Side-chain swaps in a nanobody against an Oceanospirillum diphosphokinase

The target was 2-amino-4-hydroxy-6-hydroxymethyldihydropteridine diphosphokinase from Oceanospirillum.

Target sequence: MARVYLSLGSNIEAEKYILKGLDALYQAYGDLQLSPAVESEPVGFQGDNFINLMAVIETDLPLAELSRQLRQIEYDHGREEHVVKFSGRTLDIDIVMIDDLCGEHDGIRLPRRDLFEHGYMLYPTSLMEPDLVPPGQEKTARQLWQVFPHTEQQLWLRELFWQGRNISEVQE

Starting nanobody sequence: DVQLQASGGGSVQAGGSLRLSCVASQNINLFLSIGWYRQVPGSQRERVALIRFRSTEYAGSVEGRFTISRDNAKNSIYLQMNNLKPEDSAVYYCRAIGIGEYWGQGTQVTVSS

Backbone model:
Amino acid sequence: MARVYLSLGSNIEAEKYILKGLDALYQAYGDLQLSPAVESEPVGFQGDNFINLMAVIETDLPLAELSRQLRQIEYDHGREEHVVKFSGRTLDIDIVMIDDLCGEHDGIRLPRRDLFEHGYMLYPTSLMEPDLVPPGQEKTARQLWQVFPHTEQQLWLRELFWQGRNISEVQE
Amino acid sequence: DVQLQASGGGSVQAGGSLRLSCVASQNINLFLSIGWYRQVPGSQRERVALIRFRSTEYAGSVEGRFTISRDNAKNSIYLQMNNLKPEDSAVYYCRAIGIGEYWGQGTQVTVSS
Repeated sequence: MARVYLSLGSNIEAEKYILKGLDALYQAYGDLQLSPAVESEPVGFQGDNFINLMAVIETDLPLAELSRQLRQIEYDHGREEHVVKFSGRTLDIDIVMIDDLCGEHDGIRLPRRDLFEHGYMLYPTSLMEPDLVPPGQEKTARQLWQVFPHTEQQLWLRELFWQGRNISEVQE
Repeated sequence: DVQLQASGGGSVQAGGSLRLSCVASQNINLFLSIGWYRQVPGSQRERVALIRFRSTEYAGSVEGRFTISRDNAKNSIYLQMNNLKPEDSAVYYCRAIGIGEYWGQGTQVTVSS
């Protein structure tokens, strides 16, 4: 069983499509480990706010098959709209990390570079696993966040209710 | 690293009011929870008031007398303390939960009879 870190994102009916994405991942792969949800303003274009979170699954699927299944979930939640609309995203599901894998595997770069370039991926990862050292890094996720430039992305935590609970709530 | 700085403590007679402030070095919208605790020497820190997203929680001993609030533009939270009693005397700390647990330095509140 490999641990696979997925990033979910949406800025078109974002709450609706994020929850549909979580339902699809749950049905396909079983229990999910979830980060708190974040919201951000779009940068460099006009649009609605994004909702993002990280989900961790465990699977024995080959990477190529997993990638195809995740693409099919995206297609089922937005591809018909892509033909009509070319702006925004109803549902993106990206593979970010798989265990300690580093480099290109089956045409997929791991870790996904976006993890280190965007607060909407790095921050929820840091909340979920602050002591994780991503493959190819010397710093923990906490340390990477501490030096991350915060000036270009307006980012905040938000509530998100899925399966009867607030996934952004911390247990004390 | 995230820093919290609490201020606004002081001495006041019973029945008086004080307003505590806590300034964070990080956007407070990035905390999972943030609030106030207090400690009398020799005792454990006790929760006074807490903000989680849109909800607030108060210890029963202060409900109706204390109000927690936030100002996102100033990265601050406040504790308005009204009708103070001698038993409210303590060192007050702000606390936040984010990637880790963060505590401010304490501010002394002393309420005299």

Both the structures and the effects on binding were computed, not measured, so any of them may be mistaken.

We begin with F31M, numbering straight along the chain, and this mutant came out behind the starting design in the prediction. The binder's Phe31, in CDR1, only grazed the target's Leu157, and methionine did the same, so the contacts did not explain the loss. Perhaps the ring helped to shape the binder's own loop. The starting design remained the current lead.

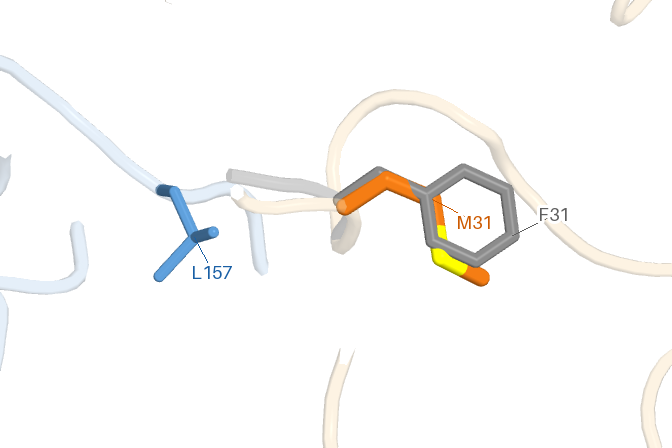
F31M beside the target's Leu157, with the old side chain in gray, the new one in orange and the target in blue. Only one of the repeated predictions is pictured each time, with dashes for its possible hydrogen bonds; the text follows the consensus of the predictions, so the two can differ.

The next mutant, L32I+G98P, was predicted to be severely damaging. In the current lead, Leu32 of CDR1 nestled among the target's Pro36, Leu127, Leu157 and Val170, while Gly98 of CDR3 brushed its Tyr123 and Leu127. The mutant could not be placed on the target with confidence. Isoleucine branches closer to the backbone than leucine, and proline forbids many conformations open to glycine, so either swap could have spoiled the fit.

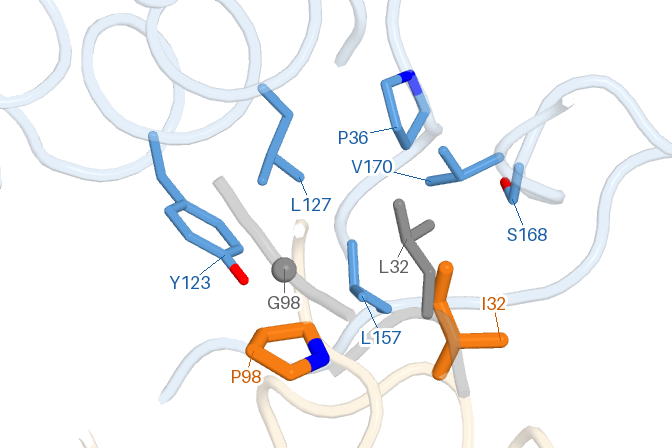
L32I+G98P, with the target's Pro36, Tyr123, Leu127, Leu157, Ser168 and Val170.

With N29Y+L32N, the design fell far behind in the prediction. At CDR1 position 29, tyrosine did what asparagine had done, resting on the target's Trp156 and keeping a backbone-to-backbone hydrogen bond with Leu157. The binder's Asn32, however, reached only Leu157 and Val170, having let go of Pro36 and Leu127. A polar amide in a greasy patch seemed the likelier culprit, although the swaps were not tested separately.

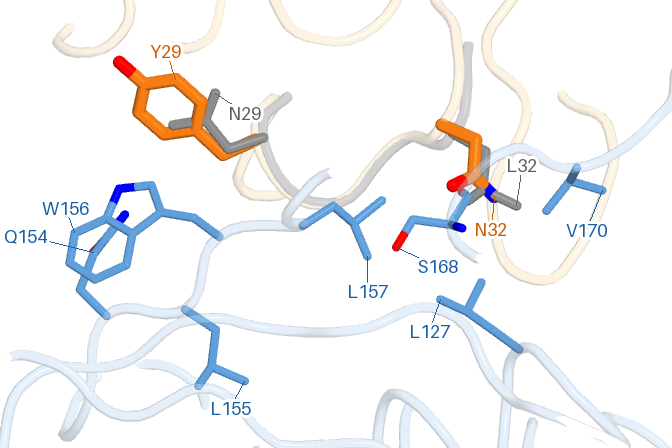
N29Y+L32N, with target residues including Leu127, Trp156, Leu157 and Val170.

Then came N29Q, which was predicted to be advantageous. Glutamine kept both the contact with the target's Trp156 and the backbone bond to Leu157. The gains appeared nearby: the binder's Asn27 now hydrogen-bonded to the backbone of the target's Leu155, and the binder's Leu30 reached Trp156. One extra methylene may have let CDR1 settle more snugly along this target strand. This mutant became the current lead, and Gln29 was carried forward.

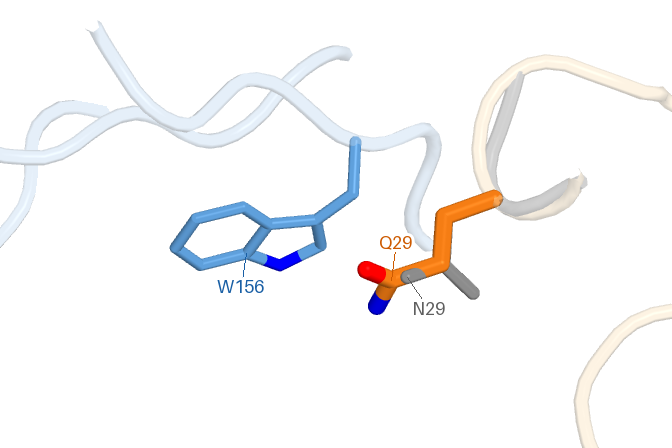
N29Q next to the target's Trp156.

R52I, in CDR2, came out behind the new lead in the prediction. The binder's Arg52 had formed a salt bridge with Glu172, at the end of the target chain, whereas isoleucine found no lasting contact. A short hydrocarbon side chain offers neither the reach nor the charge of arginine, which probably accounted for the loss. Arg52 stayed.

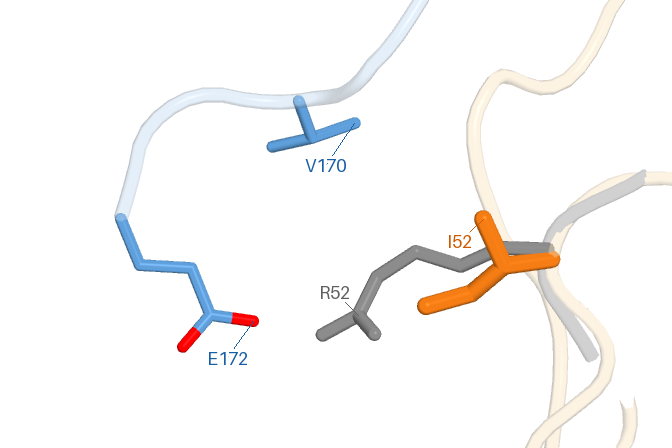
R52I, with the target's Val170 and Glu172.

For Q29D+R95I, the predicted damage was large. The binder's Gln29 had lain against the target's Trp156 and bonded to the Leu157 backbone, and Arg95 in CDR3 had paired with the target's Glu172. No reliable arrangement of the mutant complex emerged, so there were no new contacts to inspect. Placing a carboxylate against an aromatic ring and removing a salt bridge were both plausible costs, and neither swap was kept.

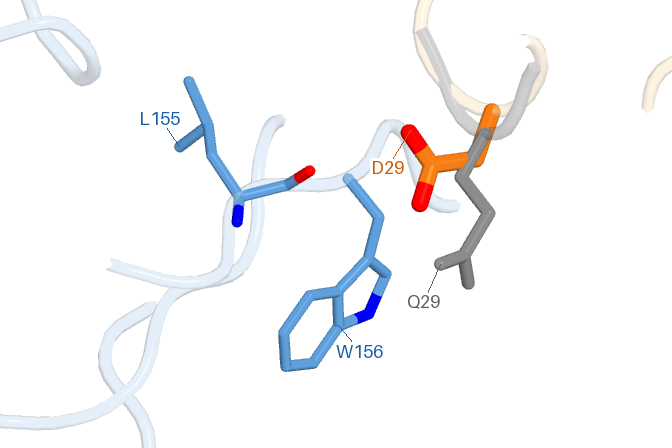
Q29D near the target's Leu155 and Trp156, with the mutant superimposed on the earlier design's pose.

F53L+I97L was predicted to be tolerated, finishing about level with the current lead. At CDR2 position 53, leucine covered the same target residues as phenylalanine: Leu157, Arg158, Glu159 and Ser168. In CDR3, Ile97 had skimmed the target's Val170 and Glu172, and Leu97 leaned more firmly on Glu172. The binder's Arg54 also came to rest against Glu159. This suggested that position 53 did not require an aromatic ring, but with no overall gain the lead was unchanged.

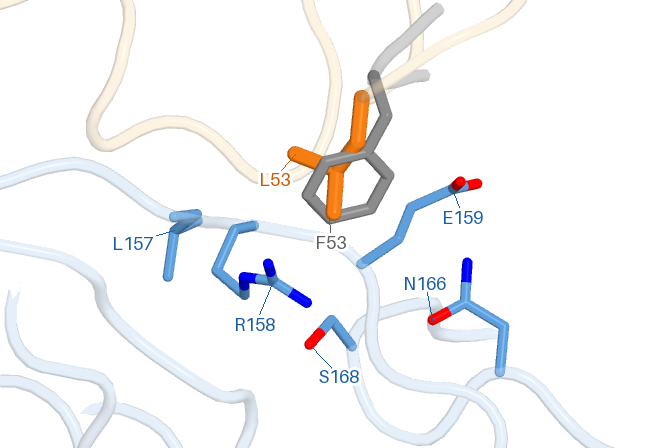
F53L among the target's Leu157, Arg158, Glu159, Asn166 and Ser168.

The pair S55R+G100D came out ahead in the prediction. Ser55 in CDR2 had made no consistent contact, but arginine formed salt bridges with the target's Glu159 and Glu169, both in loops. Gly100 in CDR3 had hardly met the target's helical Arg142, while aspartate lay against it and formed a salt bridge. Each swap thus set a charge opposite its complement, though this mutant alone could not apportion the credit. Both joined Gln29 in the current lead.

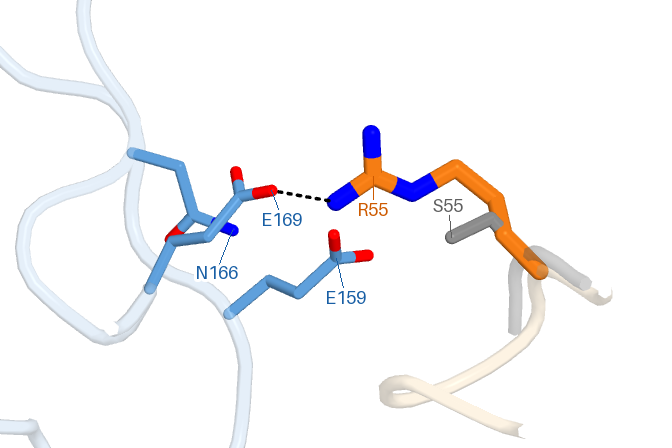
S55R, with the target's Glu159, Asn166 and Glu169.

Against that lead, L30M+S33N was predicted to be damaging. In CDR1, Leu30 had made a backbone hydrogen bond to the target's Tyr123 and fitted against Tyr123, Leu155 and Trp156. Methionine preserved most of this but traded Trp156 for Trp145. The binder's Ser33 had no stable partner in this lead, and asparagine only brushed the target's Val170 and Glu172. Elsewhere, the binder's Arg54 gained a salt bridge to Glu159 and its Ile99 a contact with Leu127. Given those gains, the contacts offered no clear explanation. Both swaps were dropped.

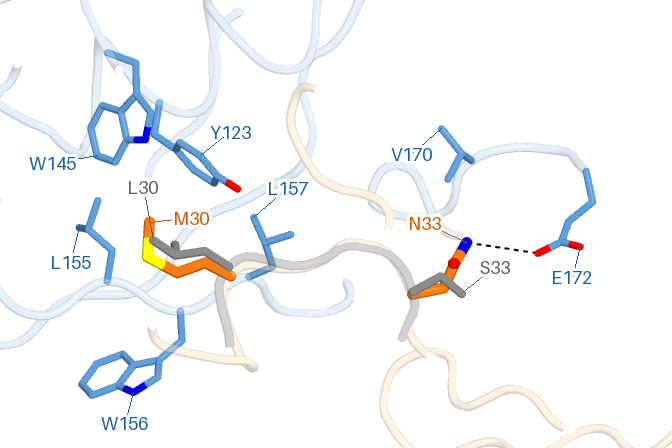
L30M+S33N, with target residues including Tyr123, Trp145, Leu155, Trp156, Val170 and Glu172.

D100Q put the design behind the current lead in the prediction. Where the binder's Asp100 had held the target's Arg142 in a salt bridge, neutral glutamine made only glancing contact with Arg142 and Gln146. A new contact between the binder's Ile99 and Gln146 did not compensate. This single swap suggested that the negative charge at position 100 mattered in its own right.

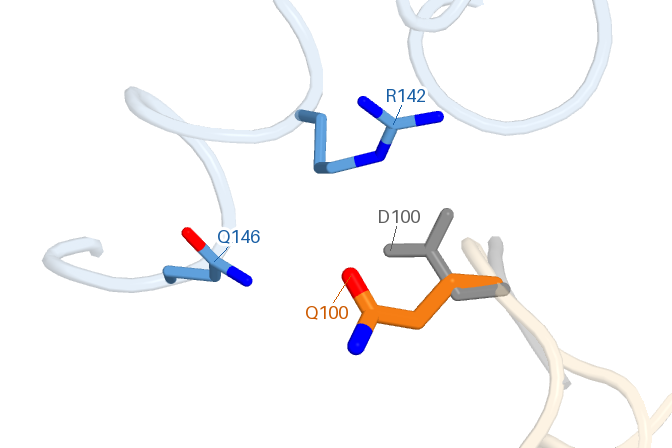
D100Q beside the target's Arg142 and Gln146.

At the same position, D100W was predicted to be damaging too. Tryptophan still lay against the target's Arg142, and the binder's Ile99 gained a backbone hydrogen bond to that arginine and a contact with Gln146. The salt bridge, though, was gone. An indole can interact favorably with arginine, but here it apparently could not replace an opposite charge, and Asp100 remained.

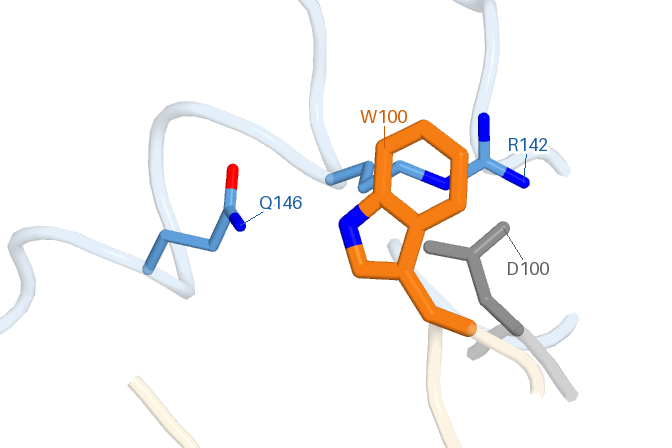
D100W beside the target's Arg142 and Gln146.

The mutant G98I came out far behind in the prediction. The binder's Gly98 had lightly touched the target's Tyr123 and Leu127. Isoleucine pressed against Tyr123, while its neighbor Ile99 lost that tyrosine and picked up Pro130. Over in CDR1, Leu30 lost the target's Trp156 and Leu32 lost Pro36. Added bulk seemed to have pushed both loops out of place. A need for glycine's small size or flexibility would also fit the earlier mutant containing G98P. Gly98 was retained.

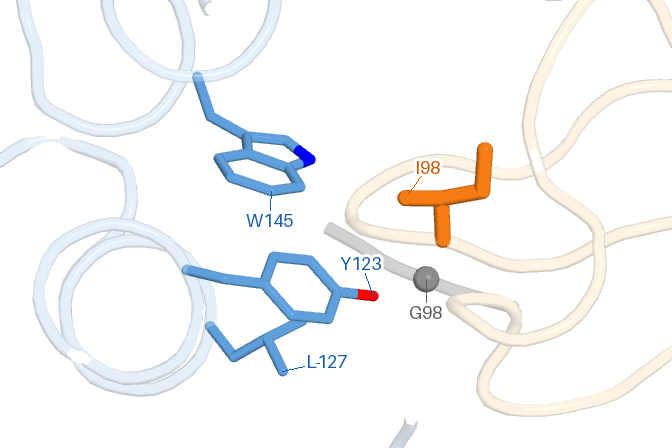
G98I, with the target's Tyr123, Leu127 and Trp145.

Q29I+L30V was predicted to be strongly damaging. The binder's Ile29 touched the target's Leu155 as well as Trp156, but lacked the backbone bond that Gln29 had made with Leu157. Val30 kept its contacts with the target's Tyr123 while giving up Leu155 and Trp156. Also gone were the links from the binder's Asn27 to Leu155, Leu32 to Pro36 and Arg55 to Glu169. Adjacent beta-branched residues may have distorted CDR1, though neither swap could be blamed alone. The current lead stood.

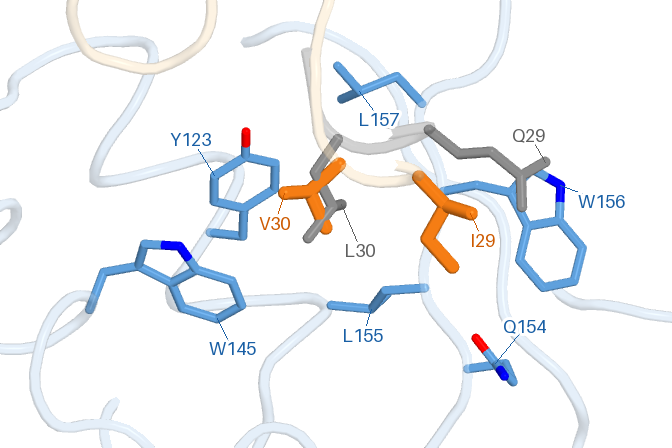
Q29I+L30V, with the target's Tyr123, Trp145 and Gln154 through Leu157.

With F31H, the prediction placed the mutant behind the current lead. Histidine, like phenylalanine, scarcely reached the target's Leu157. The binder's Ser33 and Tyr37 gained hydrogen bonds to Glu172, while its Leu30 slipped off Trp156. As with methionine, direct contacts did not explain the result, and an indirect role in supporting CDR1 remained a reasonable guess. Phe31 stayed.

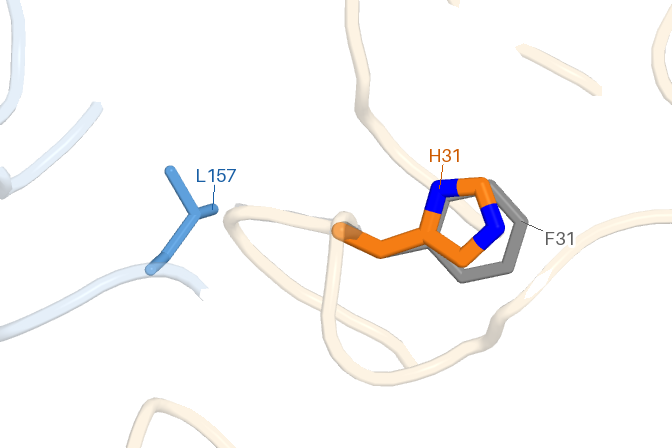
F31H next to the target's Leu157.

E57S, in CDR2, was predicted to be tolerated, making essentially no difference. Neither glutamate nor serine held any persistent contact with the target, so there was presumably little at the interface to gain or lose. The swap was not carried forward.

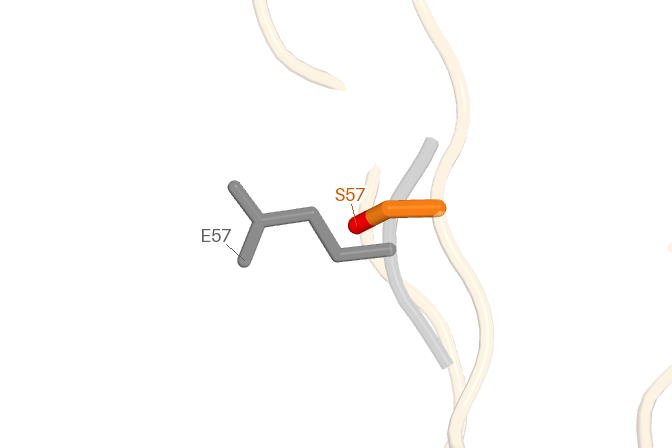
E57S, with no target residue near enough to be drawn.

The best design overall was therefore N29Q+S55R+G100D, which came out ahead of the starting nanobody in the prediction and had a confidently modelled interface.

Final nanobody sequence: DVQLQASGGGSVQAGGSLRLSCVASQNIQLFLSIGWYRQVPGSQRERVALIRFRRTEYAGSVEGRFTISRDNAKNSIYLQMNNLKPEDSAVYYCRAIGIDEYWGQGTQVTVSS

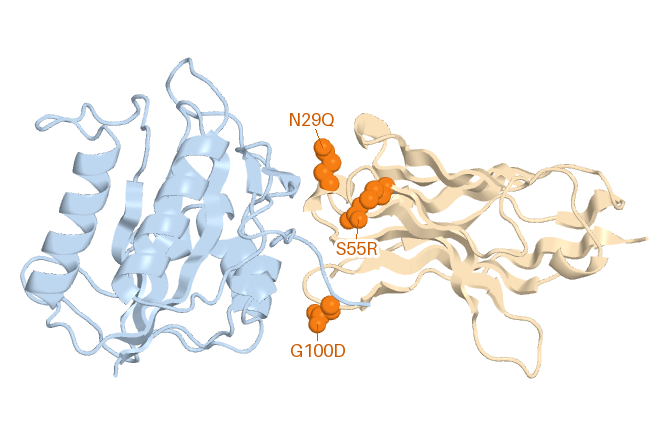
The whole final complex, with the target in pale blue, the binder in pale orange and the side chains changed by N29Q+S55R+G100D as orange spheres.

So what did this target want from a binder? The predictions favored a CDR1 lying along the target strand from Leu155 to Leu157, held by hydrogen bonds from Asn27 and the backbone of Gln29. They favored leucine at binder position 30, against the target's Tyr123, Leu155 and Trp156, and at position 32, against Pro36, Leu157 and Val170, although alternatives at both were tried only in paired swaps. Further hydrophobic contact came from the binder's Ile99, against the target's helical Tyr123, Ser126, Arg142 and Trp145, and from position 53, where phenylalanine or leucine appeared to serve.

Around those contacts, the predictions favored complementary charges: aspartate at binder position 100 for the target's Arg142 and, on less direct evidence, arginine at 55 for Glu159 and Glu169. They argued for keeping the binder's Arg52 and possibly Arg95, even though their salt bridges to Glu172 were not part of the final modelled interface. The changes to avoid, by these predictions, were a neutral residue at 100, bulk at 98, replacement of Phe31 and, more tentatively, a polar residue at 32 or beta-branching at 29, 30 or 32. Phe31 and Gly98 hardly touched the target, yet every mutant that replaced either one was predicted to be worse.